The target was a bacterial PTS EIIA type-4 domain-containing protein, with this sequence: MVTGGLVVTHGKLGEVLVHEVEHLIGRQDSFKSLSTLGMSAGEITEKVHNLIGNDQYIVFTDTPGTSPTIRSYAAIQNDQAVVSGVNIGMLLSFIMNRETIDFRELTERMVRDGRRCVEVKWSRNQQEI

The starting binder was a nanobody, numbered sequentially along its chain: QVQLVESGGGLVQPGGRLRLSCAASGFTGPINWMQWYRQSPGTERELVAAIIGKIGFTDYGDSVKGRFTISRDNAKTTVYLEMNSLKPEDTATYYCSAYADRKRYWGRGTQVTVSS

In silico complex, binder last:
């Protein structure tokens, strides 16, 4: 059994993220997106619940406190989690590890990997010598 | 036939170095990513390192970060694990893994023993 992934965002961001991940590493089962555009709060919660069912799932969202995040949290049950702040690094970590790492460790690892992919580099003119 | 063949294991002193190789052959399509895992008797298999060759994305287990480096030869389907500052707790069988065509493949493993 492999942990499923559902990327829930306002607009098309989730769709694009899933597409780009699959472009990089090939098509993946149980890896979907949902746009919340045009949906009420209740519709979002219901749709997320229907898409993930009773299966082990991680719901990825854009940022904490947004409608996708709040309404997805309302939809989850046992063996399901919401992880906000989605980026490509997080999704790659999720896919590569979901078959070999248990659910809680997977969530911790992909959060660390997602954060690791956020960095700043200054121009050569601003680097300390 | 799809094969993953690890090599480069052996006995080394604490603080030493080893380089493992994993030669992949027989794949008809692209290898989506490759990983190194390790396992000691009585423990669960543990992720050591991962690489997505297409973009050079790498990832490491917490216990080896900063000491081990995964890389690959783009001209050949060979992945390497450079292991520096080896500790007794790095003693394990090291397995190469490849994900391709929606399937995960495993090598037979190579033994690394770090002892004083």
């Amino acid at each position: 059994m492999v942990t499923g992934g559902l990327v829930v965002t306002h607009g098309k961001l989730g769709e694009v993220l899933v597409h780009e991940v699959e472009h990089l590493i090939g098509r993946q089962d149980s890896f979907k997106s949902l746009s919340t555009l045009g949906m009420s709060a209740g519709e979002i919660t219901e749709k997320v619940h229907n898409l993930i069912g009773n299966d082990q799932y991680i719901v990825f969202t854009d940022t904490p406190g947004t409608s996708p995040t709040i309404r997805s949290y309302a939809a989850i049950q046992n063996d399901q989690a919401v992880v906000s702040g989605v980026n490509i690094g997080m999704l790659l970590s999720f896919i590569m590890n979901r078959e070999t790492i248990d659910f809680r460790e997977l969530t911790e690892r992909m959060v660390r990997d997602g954060r690791r992919c956020v960095e700043v580099k200054w121009s050569r003119n601003q680097q300390e010598i | 036939q799809v094969q993953l063949v690890e090599s480069g294991g052996g006995l080394v002193q604490p603080g030493g170095r080893l380089r493992l190789s994993c030669a992949a052959s027989g794949f008809t399509g692209p290898i989506n990513w490759m990983q190194w895992y390790r396992q000691s008797p009585g423990t669960e298999r543990e992720l050591v390192a991962a690489i997505i060759g297409k973009i050079g994305f790498t990832d490491y287990g917490d216990s080896v970060k900063g000491r081990f480096t995964i890389s690959r030869d783009n001209a050949k389907t060979t992945v390497y694990l450079e292991m520096n500052s080896l500790k007794p707790e790095d003693t394990a069988t090291y397995y190469c893994s490849a994900y391709a065509d929606r399937k995960r493949y495993w090598g037979r493993g190579t033994q690394v023993t770090v002892s004083s």

All structures and binding outcomes here were computed predictions rather than measurements.

The first mutant changed Y to G at position 99 and R to K at position 104, both in CDR3. It was expected to bind far less tightly than its parent, the best design so far, and could not be placed reliably on the target. The binder's Y99 had only grazed the target, whereas R104 had hydrogen-bonded to the backbone of target M96, formed a salt bridge with E99 and rested against T100. Lysine kept the charge but perhaps not this geometry, and glycine may have loosened the loop.

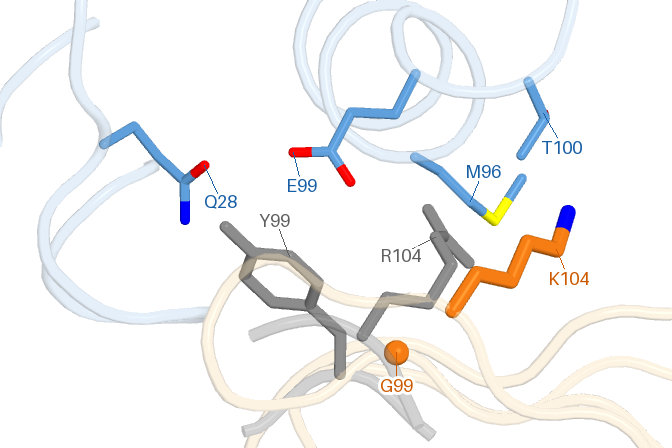
Y99G and R104K near target Q28, M96, E99 and T100, with old side chains gray, new ones orange and target residues blue. These views use one predicted model apiece and draw its polar contacts as dashes; the discussion ignores those that don't recur across predictions.

With W to F at position 33 in CDR1 and G to L at position 56 in CDR2, predicted affinity sank far below the parent's, and no dependable complex emerged. W33 had covered the target's hydrophobic I25, I95 and M96. The smaller ring may have fitted differently, or leucine may have strained the loop at a position with no steady target contact.

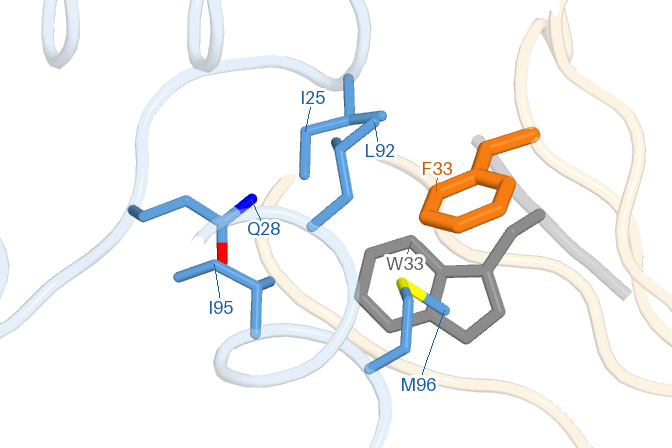
W33F near target I25, Q28, L92, I95 and M96.

The next mutant carried I to T at position 55 in CDR2 and R to Y at position 104. According to the prediction, it bound far worse, with no settled orientation. Threonine offered less nonpolar surface to target L24 than isoleucine had, and tyrosine could not replace the salt bridge to target E99.

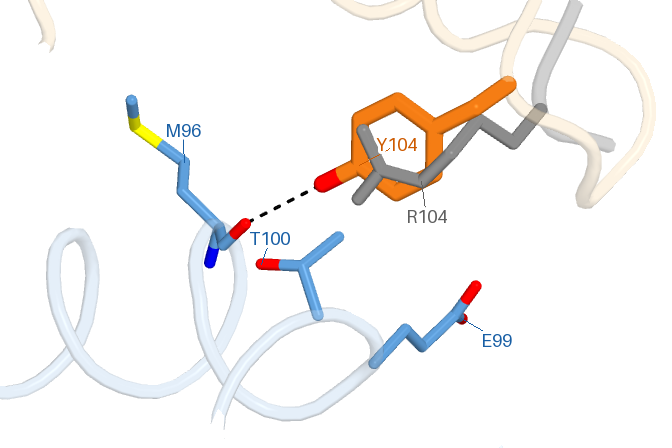
R104Y near target M96, E99 and T100.

Carrying Q to F at position 35 in CDR1, Y to K at position 99 and R to P at position 102 in CDR3, the binder formed a far weaker predicted interaction of uncertain geometry. Phenylalanine could not make the hydrogen bond from Q35 to the backbone of target M96. Proline removed the charge that had paired with target D29, and may also have bent the loop.

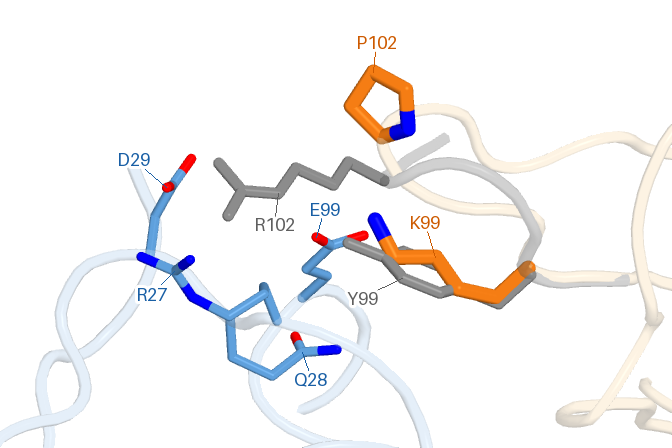
Y99K and R102P, laid onto the parent's pose, near target R27, Q28, D29 and E99.

For R to Y at position 102 with R to N at position 104, the predicted outcome was a large loss of affinity, without a credible binding arrangement. These arginines had paired with target D29 and E99, so their joint removal probably cost CDR3 its electrostatic hold.

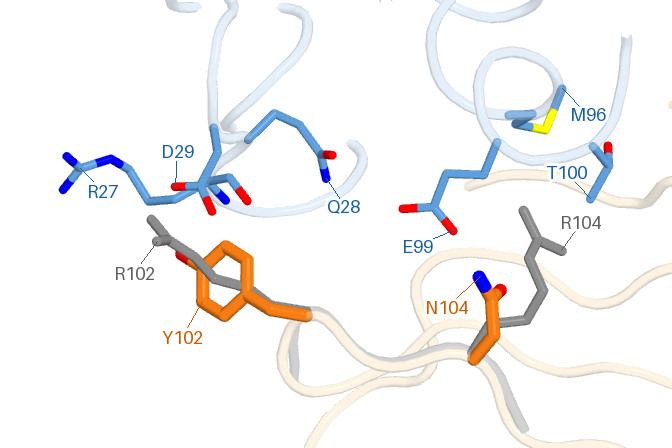
R102Y and R104N, laid onto the parent's pose, near target R27, Q28, D29, M96, E99 and T100.

When I to F at position 55 and Y to V at position 99 were introduced, the modelled complex was far weaker and poorly defined. Since Y99 had made little contact, a poor fit of the rigid phenyl ring beside target L24 was the likelier cause, though unproven.

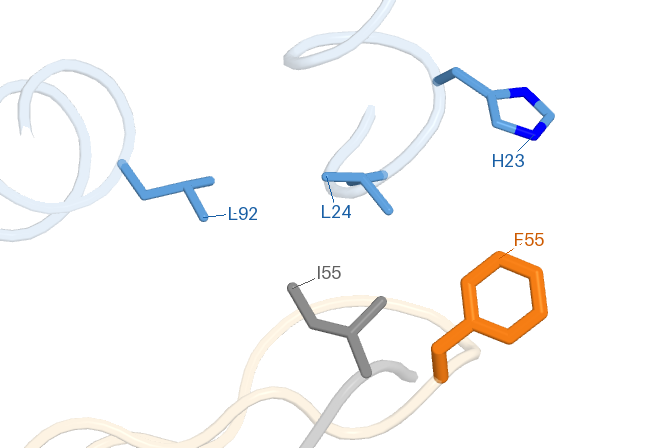
I55F near target H23, L24 and L92.

Another mutant combined I to A at position 52 in CDR2, Y to N at position 99 and D to S at position 101 in CDR3. It was expected to bind far less tightly, and its placement was unreliable. I52 had nestled against target I25, L92 and M96, while the other two residues had scarcely engaged the target. Lost packing or an altered CDR3 shape could have been responsible.

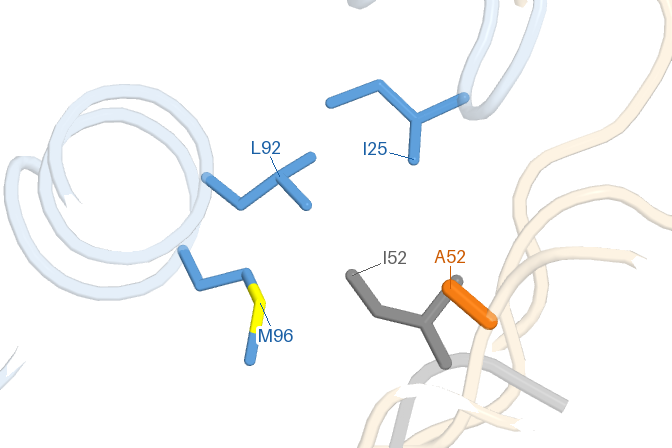
I52A near target I25, L92 and M96.

With A to G at position 50 and D to T at position 59, both in CDR2, predicted affinity rose far above the parent's. D59 had formed salt bridges with target R109 and R116, but sat close to the negatively charged D113. Neutral threonine gave up those bridges and hydrogen-bonded to D113 instead. G50 retained little of alanine's contact with target M96, while the binder's framework L47 gained packing against target I101. Relief of charge repulsion plausibly helped, although the mutations were not tested separately. This mutant replaced the starting design as the parent.

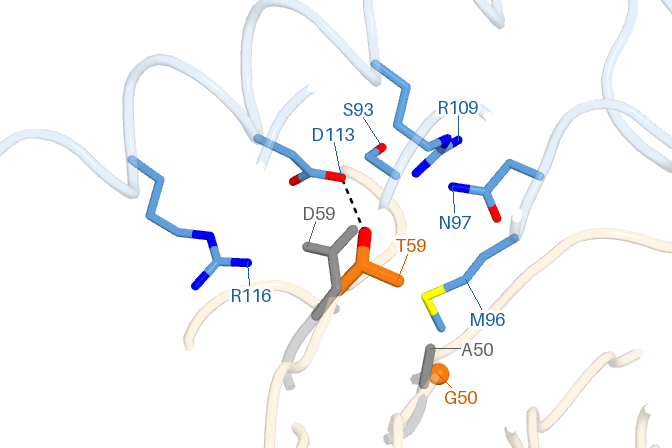
A50G and D59T near target S93, M96, N97, R109, D113 and R116.

The following mutant changed W to L at position 33, I to N at position 52 and F to Y at position 57 in CDR2. The prediction had it binding far worse, with no trustworthy structure. All three original residues had packed around target M96, and F57 also against G89, L92 and C117. Removing an aromatic ring while adding polar groups probably suited this hydrophobic patch poorly.

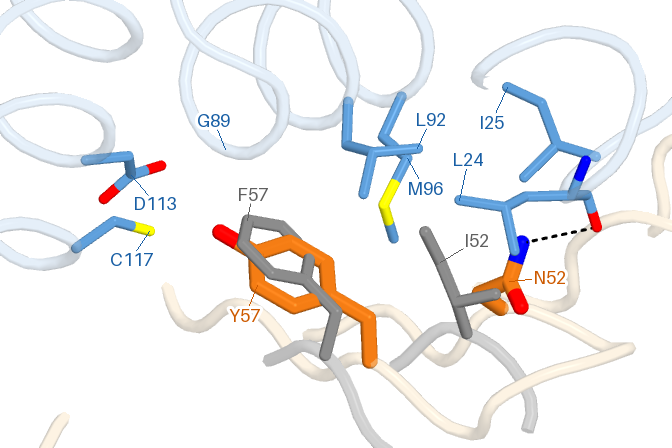
I52N and F57Y near target L24, I25, G89, L92, M96, D113 and C117.

Carrying N to G at position 32 in CDR1 and K to R at position 54 in CDR2, the binder roughly matched the parent in predicted strength. Glycine lost asparagine's packing and backbone hydrogen bond with target I25. Arginine hydrogen-bonded to the backbone of target H23, which lysine had only brushed in this parent. The changes may have offset each other, and the parent was retained.

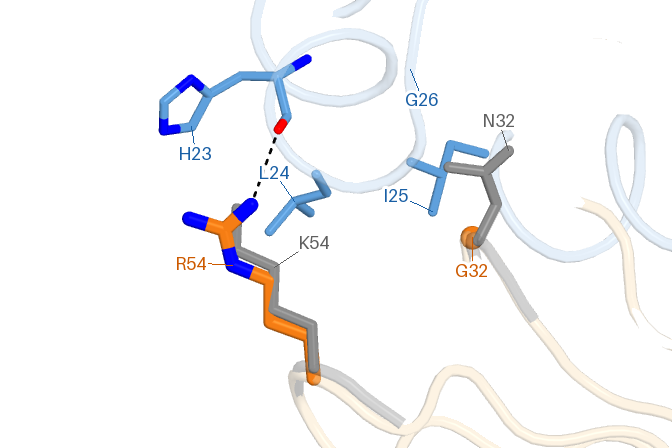
N32G and K54R near target H23, L24, I25 and G26.

For I to V at position 52 with K to R at position 54, the predicted outcome was essentially no change in affinity. The shorter valine kept target I25 and M96 but lost L92, while arginine bonded to both the backbone and side chain of target H23. This apparently even trade was not carried forward.

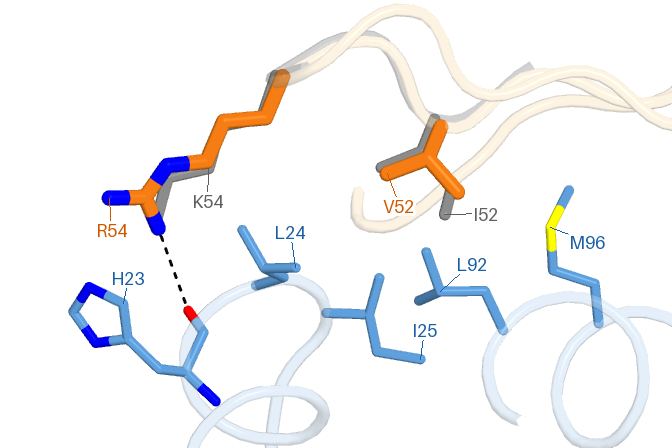
I52V and K54R near target H23, L24, I25, L92 and M96.

When I to S at position 52 and R to Q at position 102 were introduced, the modelled complex was about as tight as before, and the parent stayed. Serine made only glancing contact with target I25 and M96. Glutamine gave up the salt bridge to target D29, but replaced an approach between like charges with a hydrogen bond to target R27. That may have compensated for the lost packing; evidently neither original residue was indispensable.

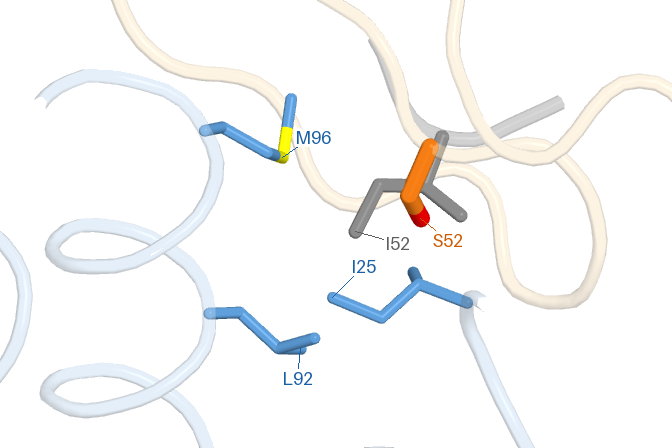
I52S near target I25, L92 and M96.

A mutant with I to Y at position 52 and Y to W at position 99 was expected to bind far less tightly, and found no convincing fit. Tyrosine may have been too bulky for the space among target I25, L92 and M96, although tryptophan could also have disturbed CDR3.

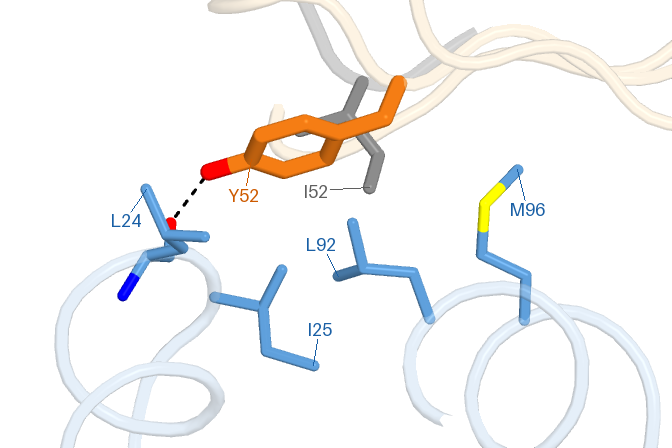
I52Y near target L24, I25, L92 and M96.

With K to L at position 54 and F to M at position 57, predicted affinity fell below the parent's. Leucine gained packing against target L24. Methionine kept target G89, L92 and C117 but lost M96, suggesting that a flexible chain filled this site less well than a flat ring.

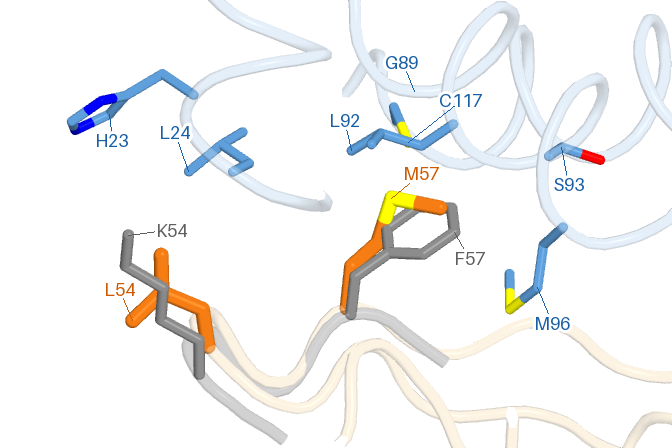
K54L and F57M near target H23, L24, G89, L92, S93, M96 and C117.

The next mutant brought together N to G at position 32, I to V at position 52 and K to R at position 54. According to the prediction, it bound better, and it became the parent. G32 again surrendered the hydrogen bond to target I25, and R54 again reached the backbone of H23, but V52 now kept L92 as well as I25 and M96. Elsewhere, W33 gained target Q28 and T59 gained M96 and N97, while some contacts were lost, including the hydrogen bond from framework Y37 to target T100. Since neither earlier pair had helped, the gain seemed to come from the combination, perhaps through a small reseating of the binder.

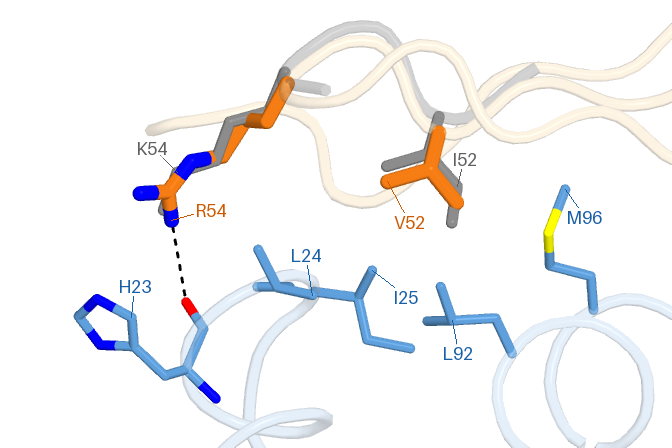
I52V and K54R near target H23, L24, I25, L92 and M96.

Carrying G to N at position 32, W to Y at position 33 and T to D at position 59, the binder formed a far weaker predicted interaction. Asparagine regained packing on target I25, while tyrosine kept I25 and M96 but lost Q28 and I95. Aspartate put a negative charge back beside target D113 without recovering its earlier salt bridges, making repulsion a plausible contributor.

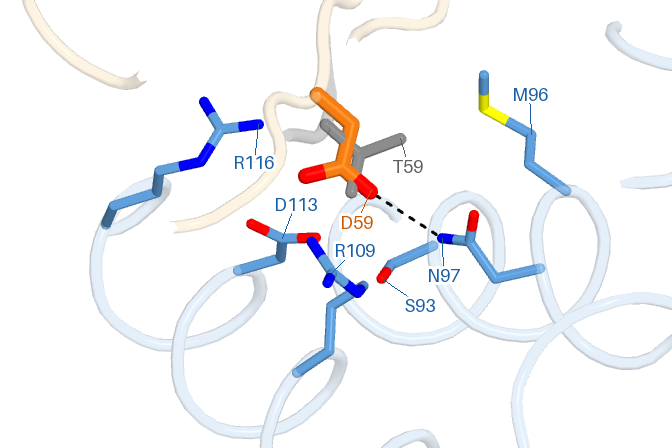
T59D near target S93, M96, N97, R109, D113 and R116.

For Q to L at position 35 with R to F at position 102, the predicted outcome was a large loss of affinity. Leucine lost the hydrogen bond to the backbone of target M96 and hardly reached that residue. Phenylalanine still lay against target R27, but could not hydrogen-bond as glutamine had there. Both sites may have preferred polar side chains.

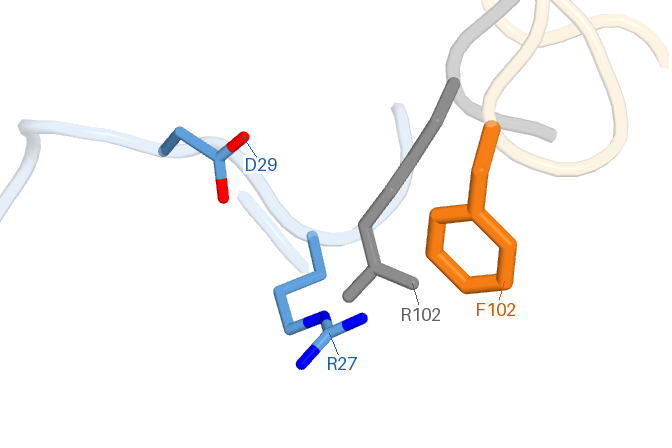
R102F near target R27 and D29.

When W to Y at position 33 and Y to V at position 99 were introduced, the modelled complex was tighter, and this mutant became the parent. Y33 lost target Q28 but kept I25, I95 and M96, while V99 made no steady target contact. These contacts did not explain the gain. Each mutation had appeared earlier in a mutant that fared badly, suggesting that its companions or the background had caused that loss.

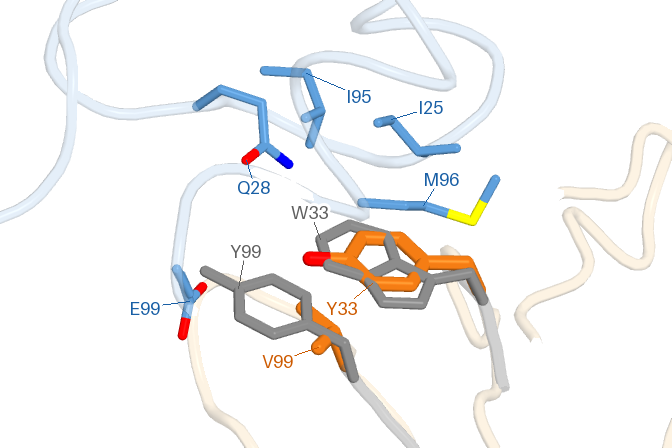
W33Y and Y99V near target I25, Q28, I95, M96 and E99.

This last mutant was the best overall, with a confidently modelled interface and far stronger predicted binding than the starting design: QVQLVESGGGLVQPGGRLRLSCAASGFTGPIGYMQWYRQSPGTERELVAGIVGRIGFTTYGDSVKGRFTISRDNAKTTVYLEMNSLKPEDTATYYCSAVADRKRYWGRGTQVTVSS

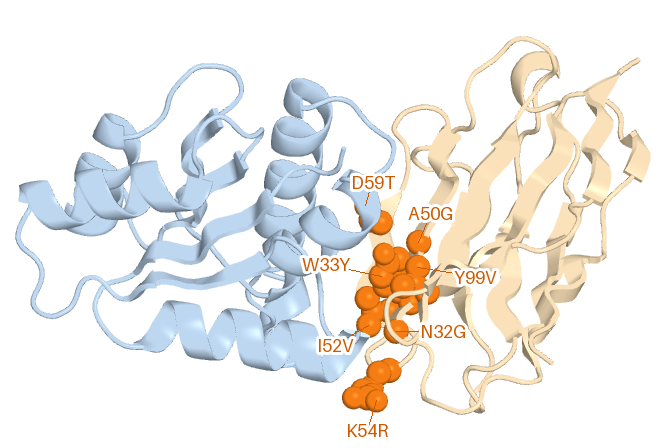
The whole final complex, with the target pale blue, the binder pale orange and side chains differing from the start as orange spheres.

The predictions favored a binder that covered the target's helical hydrophobic patch of L24, I25, L92, I95 and M96. On the binder, this called for tyrosine or tryptophan at 33, a modest aliphatic residue at 52, isoleucine at 55 and phenylalanine at 57. Around the patch, the favored design used Q35 and R54 to bond to the target backbone, and neutral T59 to bond to target N97 and D113. Its R102, R104 and framework D62 paired with target D29, E99 and R109/R112, respectively, while glycines at 32 and 50 and valine at 99 suited positions that needed little direct contact.

The predictions argued against a negative charge beside target D113, bulky rings at binder positions 52 and 55, nonpolar replacements at 35 and 102, and replacing F57 or R104. Because every mutant carried several mutations, these preferences remained inferences from combinations.